Designing a three-helix minibinder against the DUF7832 domain-containing protein from Streptococcus

The surface covered by this binder is built mostly from target helices, with a strand and several loops at its edges. It is a mixed surface: aromatic and aliphatic side chains offer places for nonpolar contact, while acidic groups and exposed backbone offer partners for charge and hydrogen bonding. The target is the DUF7832 domain-containing protein from Streptococcus, and the sequence used may be one domain of it.

Target sequence: MTVENRLLDKADWYFENALTNYLHSYSLQKEELTQKDYREIYRWAVNHIGFFVTWLIQHDAKEMMSPDEETVFQSVKNEQTLGVDYLLDWCDGKLGTMDITKDFQAFVNDYYEHQYMDDYSEFVVYDLYDLPLEFLGSWEDYHQFAPVIDQAYAHYLAGKRFH

The binder is a minibinder of 81 residues folded as three helices.

Starting binder sequence: QERDFRAQVREAIDVLRPLMIEMIREILEEDPDEDPEEVLKRVLESVREYLEERGFDPEMIRMVMGIVQLILVNLIRSVRS

The predicted pose of the binder on its target:
Amino acid sequence: MTVENRLLDKADWYFENALTNYLHSYSLQKEELTQKDYREIYRWAVNHIGFFVTWLIQHDAKEMMSPDEETVFQSVKNEQTLGVDYLLDWCDGKLGTMDITKDFQAFVNDYYEHQYMDDYSEFVVYDLYDLPLEFLGSWEDYHQFAPVIDQAYAHYLAGKRFH
Amino acid sequence: QERDFRAQVREAIDVLRPLMIEMIREILEEDPDEDPEEVLKRVLESVREYLEERGFDPEMIRMVMGIVQLILVNLIRSVRS
């Protein structure tokens, strides 16, 4: 049985808050923003999605939607490109069930919808002393975070459900 | 201190979570087909008002609102299911 195609998350839900945070952080007016600024705002808006997509790629759990993605996909696997930038440039800032390989769909539908945001927020706020929606994680930050998802997956395989 | 500030944020989130669930329920009882983005916007406004009325420091409010934004999407889905 295939899981129905549905949207799990998207950048647009967070953009306005990330914009507000960016203007505050740099003491800027919206009229002063450049394309480079907007790119960084989008990075802030999606870092939580990007960390999860990175985990999917590193575990062979992310579907490529086109063979044209092969080079950038391998660049993420080799830690030469942030999953955030892959998400924005190739996924339209969206994560959907079609992005998840069949073997991982049940886990992701359960974990992402019910627990992931709490785990991500806990890590950013209490381990990194940073704030959601005004944070872009490095590969080093990802590696510190990834065990959180690893543990959730291990618990899921042991029979835990997050709903 | 920073550790105490973070603990206050955690406490605020714990208080807000059941309140946000009730806010979502009230909106969806009025209109079960309301646009999820509109539900999100309305709850965020209510949460900010709640914090302001209780005299929370502006930096505390900003931190809480960032966490609330991430949590709320899935709370809305949970109430609808």

The structures and the binding outcomes described here all come from computation, not from laboratory measurement, and whether any of these designs really binds is unknown.

In the starting model, binder helix 3 supplies most of the interface. Its L70 sits among target Y14, H48, M117, Y120, P132 and L133, with V73 beside W13 and Y14. Around them, Q69, N74 and R77 hydrogen-bond to target backbone. Helix 1 adds charge: binder R10 pairs with target E122, and R17 with D118. Helix 2 contributes E37, which meets target K10 and W13. Each trial below is compared with the incumbent, the best design so far.

Trial 1 makes the change E59→S, near the start of binder helix 3. E59 has only light contact with target H24. The change is predicted to be harmless, ranking about the same, and the incumbent stays. S59 has no steady contact with the target, so little seems to depend on this side chain here.

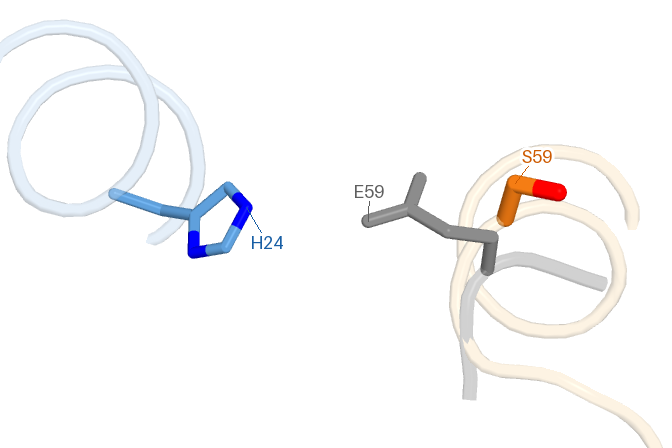
Close-up of E59→S near target H24, with the old side chain in gray, the new one in orange and the target residue in blue. Each close-up shows one of several predicted models, with close polar atoms joined by dashes; only those that persist from model to model count as bonds in the text.

Trial 2 combines Q69→E/I71→V/R77→Q, all on helix 3. Q69 hydrogen-bonds to N17 and the backbone of W13, I71 lightly touches M117 and D118, and R77 hydrogen-bonds to the backbone of L7 and L8. The combination ranks worse and is set aside. E69 still lies against Y14 and N17 but loses both hydrogen bonds, and Q77 loses its backbone partners. Those losses may explain the result, though the three changes cannot be separated.

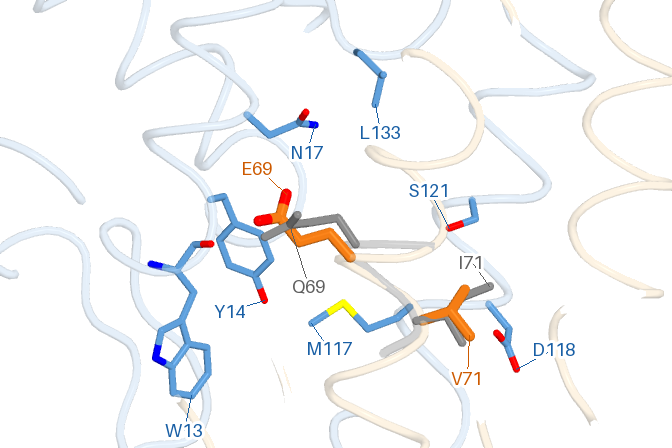
Close-up of Q69→E and I71→V, with target residues W13, Y14, N17, M117, D118, S121 and L133.

Trial 3 makes one change, L70→Q, in the middle of helix 3. L70 is the side chain surrounded by Y14, H48, M117, Y120, P132 and L133. The change is computed to be very unfavorable, and the incumbent keeps its leucine. The model finds no dependable placement for Q70 against the target. A likely reason is that a polar side chain suits this largely nonpolar site poorly.

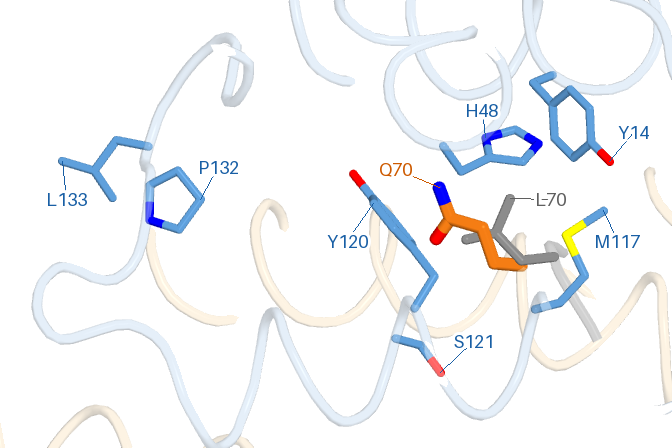
Close-up of L70→Q, with target residues Y14, H48, M117, Y120, S121, P132 and L133.

Trial 4 turns to helix 1 with R17→E, reversing the charge of a residue that pairs with target D118. The modelled interaction gets far weaker, and R17 is retained. E17 has no steady partner on the target. The probable cause is electrostatic: a negative side chain now faces a negative one.

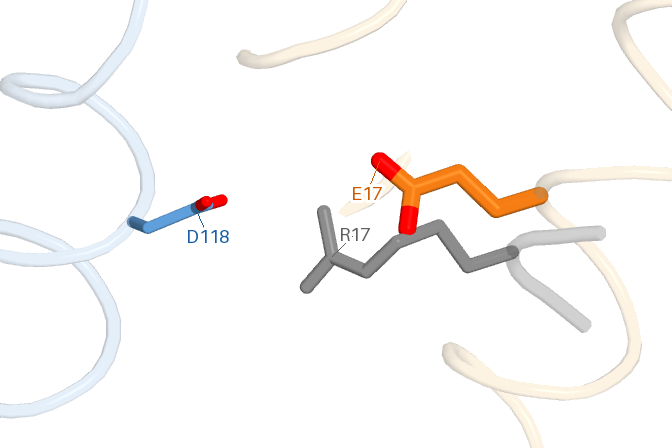
Close-up of R17→E, with target residue D118.

Trial 5 joins R62→I/Q69→E/N74→R on helix 3. R62 lies against H24 and pairs with E134, Q69 bonds to N17 and the W13 backbone, and N74 bonds to the backbone of Y112 and E113. Together the changes are predicted to be harmful, so none is carried forward. R74 actually gains charge pairs with D9 and E113, but I62 gives up the pair with E134 and E69 loses the W13 backbone bond. The new contacts evidently do not make up for the rest, and the trial cannot say which change costs most.

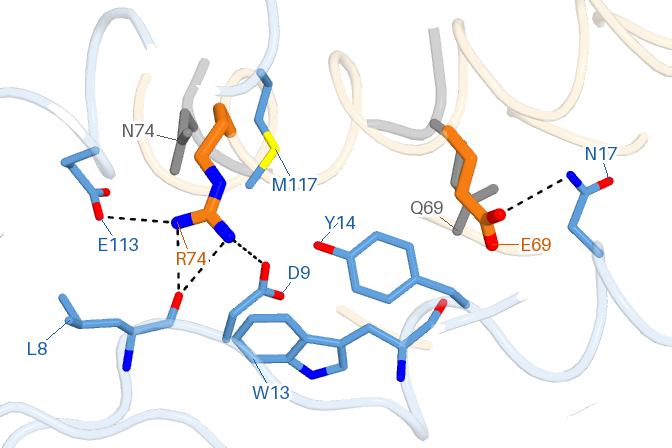
Close-up of N74→R and Q69→E, with target residues L8, D9, W13, Y14, N17, E113 and M117.

Trial 6 tests R62→M/L70→V/I71→A, again on helix 3. In the incumbent, R62 pairs with E134, L70 fills the nonpolar site and I71 makes light contact with M117 and D118. This set ranks worse, and the incumbent is unchanged. M62 reaches N21, H24 and L133 without the charge pair, while V70 touches only H48, M117 and Y120. The smaller valine may leave the site less well filled, but its effect is not isolated.

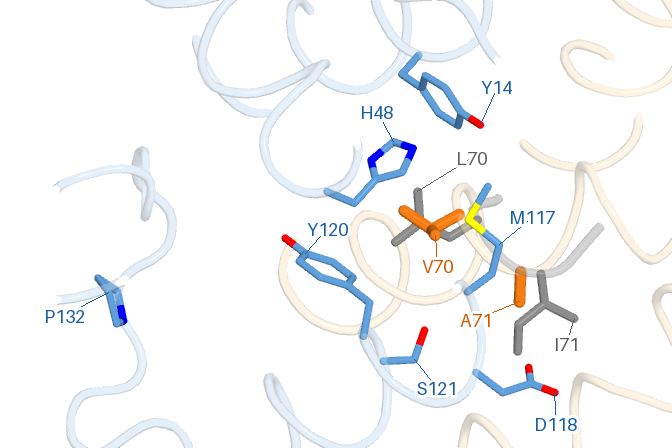
Close-up of L70→V and I71→A, with target residues Y14, H48, M117, D118, Y120, S121 and P132.

Trial 7 changes R10→D on helix 1. R10 pairs with target E122, lies against Y126 and also hydrogen-bonds to Y126 through its own backbone. The change is computed to be unfavorable, and R10 remains. D10 keeps contact and a hydrogen bond with Y126 but has no charge pair with E122, which fits the placing of one acid near another.

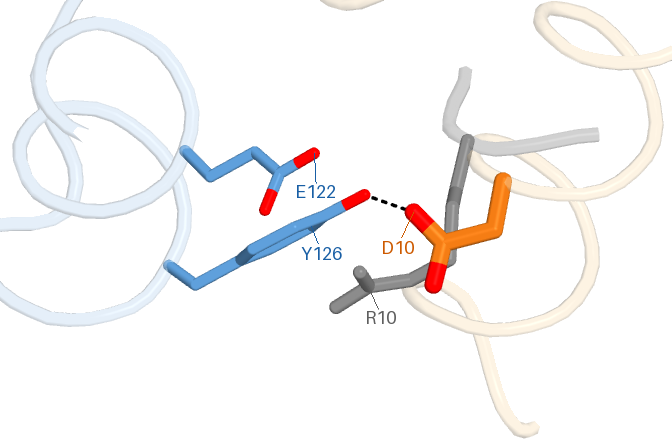
Close-up of R10→D, with target residues E122 and Y126.

Trial 8 makes I71→K on helix 3, where isoleucine only lightly touches M117 and D118. This single change ranks better, and the design carrying K71 becomes the incumbent. K71 forms a salt bridge with D118, although R77 loses its contact with L8. The gain plausibly comes from giving an acidic target residue a positively charged neighbor.

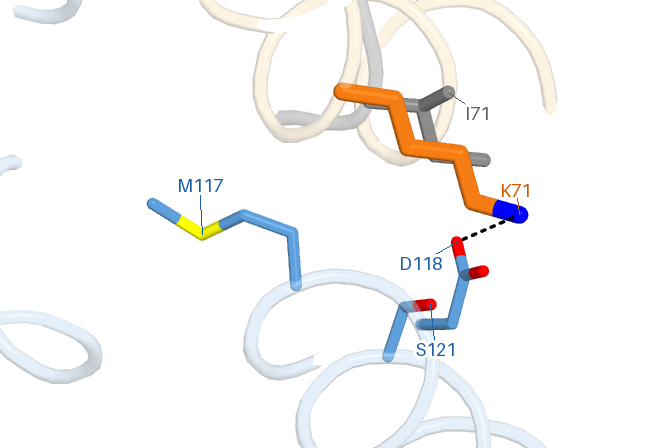
Close-up of I71→K, with target residues M117, D118 and S121.

Trial 9 starts from the K71 design and adds R6→L/E59→L/L70→Y. R6, near the start of helix 1, lies against Y126 and Y129 and hydrogen-bonds to Y129; E59 has no steady contact; L70 touches H48, M117, Y120 and P132. The trio is predicted to be strongly harmful and is dropped. L6 keeps both tyrosine contacts but not the hydrogen bond, L59 meets L131, and Y70 touches even more residues than leucine did. The contacts therefore do not readily explain so large a loss, and no single change can be blamed.

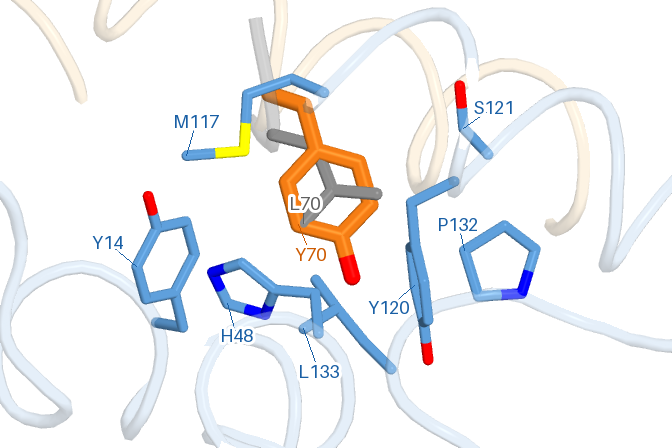
Close-up of L70→Y, with target residues Y14, H48, M117, Y120, S121, P132 and L133.

Trial 10 returns to the same helix 3 site with L70→H alone. The leucine it replaces lies against H48, M117, Y120 and P132. The modelled interaction becomes far weaker, and L70 stays in the incumbent. As with glutamine, the model cannot place the new side chain dependably, which again suggests that polarity is a poor match here.

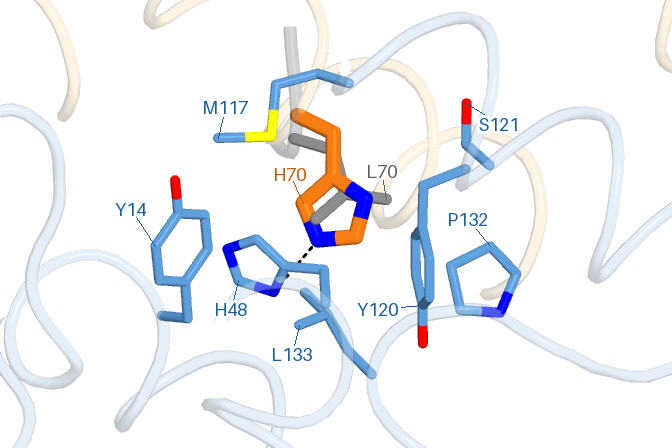
Close-up of L70→H, with target residues Y14, H48, M117, Y120, S121, P132 and L133.

Trial 11 replaces another nonpolar residue of helix 3, V73→R. V73 lies against target W13. The change ranks far worse, leaving the incumbent as it was. R73 still touches W13, but R6 loses its hydrogen bond to Y129, M63 its contact with V125 and Q69 its contact with L133. A long, charged side chain may fit poorly where a small nonpolar one sat.

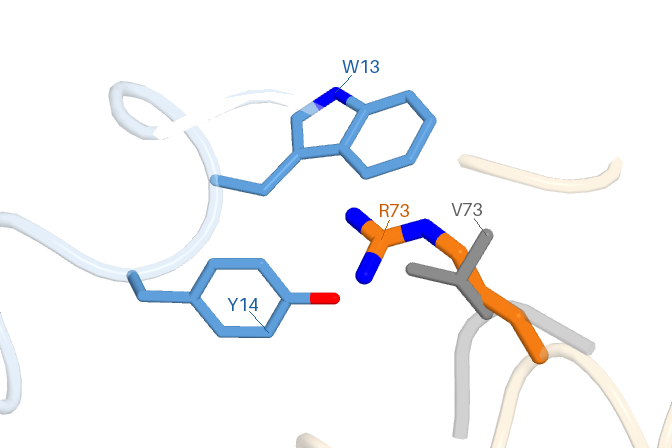
Close-up of V73→R, with target residues W13 and Y14.

Trial 12 makes E59→D, shortening the side chain while keeping its charge. E59 has no steady contact in the incumbent. The outcome is about even: the change is predicted to be harmless, and E59 is kept. D59 makes only light contact with H24, and R62 gains a hydrogen bond to the same residue, with no evident benefit.

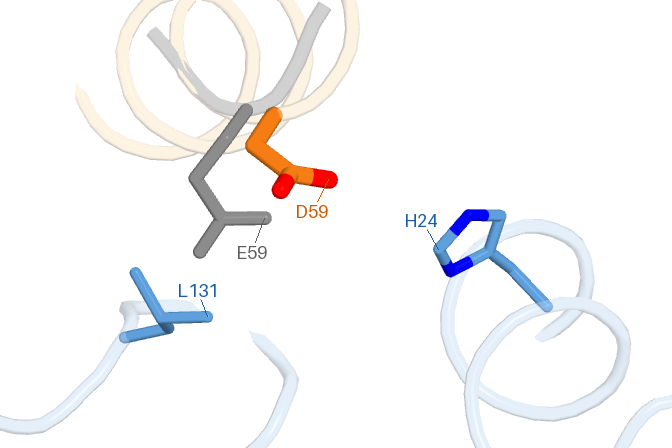
Close-up of E59→D, with target residues H24 and L131.

Trial 13 changes N74→S on helix 3. N74 hydrogen-bonds to the backbone of Y112 and lies against E113. The change is computed to be unfavorable, so asparagine remains. S74 bonds to the E113 backbone instead, and R77 gains a charge pair with E113, yet the Y112 bond is gone. The shorter side chain may simply reach less of the target.

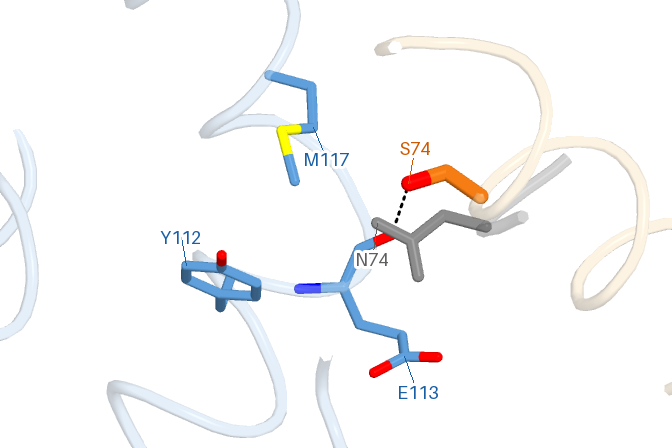
Close-up of N74→S, with target residues Y112, E113 and M117.

Trial 14 makes R10→K on helix 1, preserving the positive charge. R10 pairs with E122 and rests against Y126. Even this conservative change ranks worse, and the incumbent keeps arginine. K10 has only light contact with E122 and Y126, and no salt bridge is modelled. Positive charge alone appears insufficient at this position.

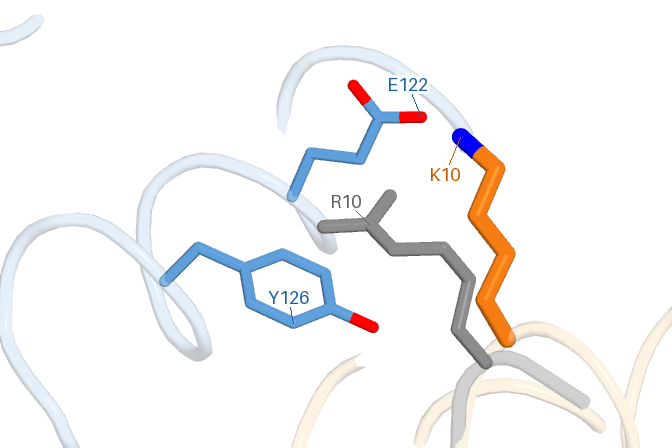
Close-up of R10→K, with target residues E122 and Y126.

Trial 15 makes P36→M near the start of helix 2, where proline has no steady target contact. The change is predicted to be helpful, and M36 joins K71 in the new incumbent. The methionine rests against W13, while R6 loses its hydrogen bond to Y129. Added nonpolar contact with the large aromatic ring is a likely source of the improvement.

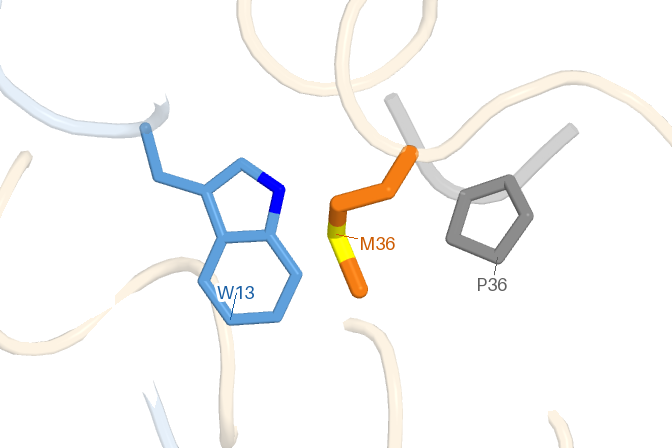
Close-up of P36→M, with target residue W13.

Trial 16 combines M65→L/G66→Q/Q69→H on helix 3. M65 lightly touches N17; G66 does the same with N17, P132 and L133; Q69 bonds to the W13 backbone and lies against Y14 and L133. The set ranks better, and all three changes enter the incumbent. Q66 hydrogen-bonds to N21 and the L133 backbone, and H69 keeps the W13 backbone bond while adding one to N17. L65 changes little. E37 loses its bonds to K10 and W13, but the added polar contacts may outweigh that; the share owed to each change is unknown.

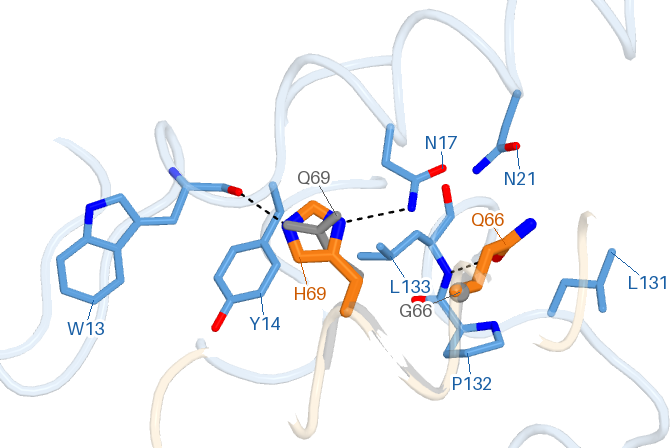
Close-up of Q69→H and G66→Q, with target residues W13, Y14, N17, N21, L131, P132 and L133.

Trial 17 tests R10→M/M23→A/K71→I. On helix 1, R10 pairs with E122 and M23 has no steady contact; on helix 3, K71 pairs with D118. The combination is computed to be very unfavorable, and the incumbent survives intact. M10 touches V125 and Y126, and I71 has only light contacts. R17 regains a pair with D118, but the E122 pair is lost. Losing charge partners probably contributes, though the changes are not separated.

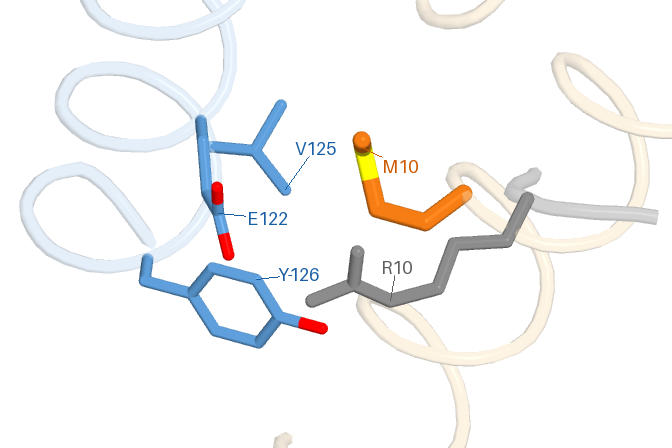
Close-up of R10→M, with target residues E122, V125 and Y126.

The overall best is therefore the design from trial 16, carrying P36→M/M65→L/G66→Q/Q69→H/I71→K. It ranks far better than the starting design, and its interface is modelled with confidence.

Final binder sequence: QERDFRAQVREAIDVLRPLMIEMIREILEEDPDEDMEEVLKRVLESVREYLEERGFDPEMIRMVLQIVHLKLVNLIRSVRS

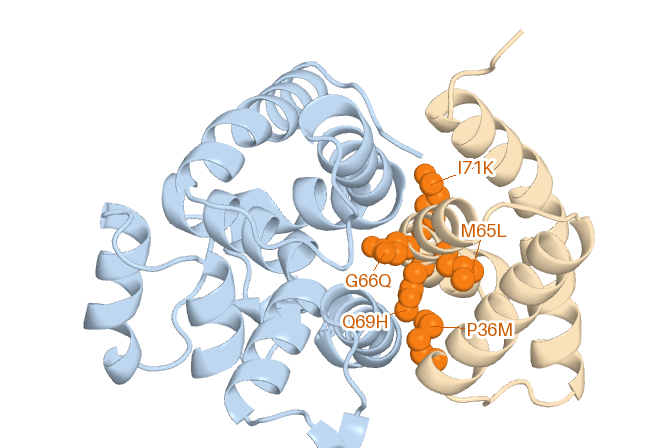
The whole final complex, with the target in pale blue, the binder in pale orange and the side chains that differ from the start as orange spheres.

For this target, the predictions favor a binder whose third helix carries a nonpolar core edged by polar and charged groups. Position 70 favors leucine: glutamine and histidine are each far worse alone, while valine and tyrosine appear only in losing combinations. Position 73 favors small, nonpolar valine over arginine, and position 36 favors methionine against target W13.

Charge needs to be matched to the target's acids. Position 10 favors arginine facing E122, since aspartate and lysine each rank worse alone. Lysine at 71 is favored near D118, and an acid at 17 is best avoided. Position 74 favors asparagine over serine for its backbone contacts. Glutamine at 66 and histidine at 69 are promising, but were tested only together; glutamate at 69 appears only in losing sets. Position 59 tolerates serine or aspartate, so it offers little leverage. Arginines 6, 62 and 77 make useful-looking contacts, but their replacements were never tested alone, so their importance remains an inference.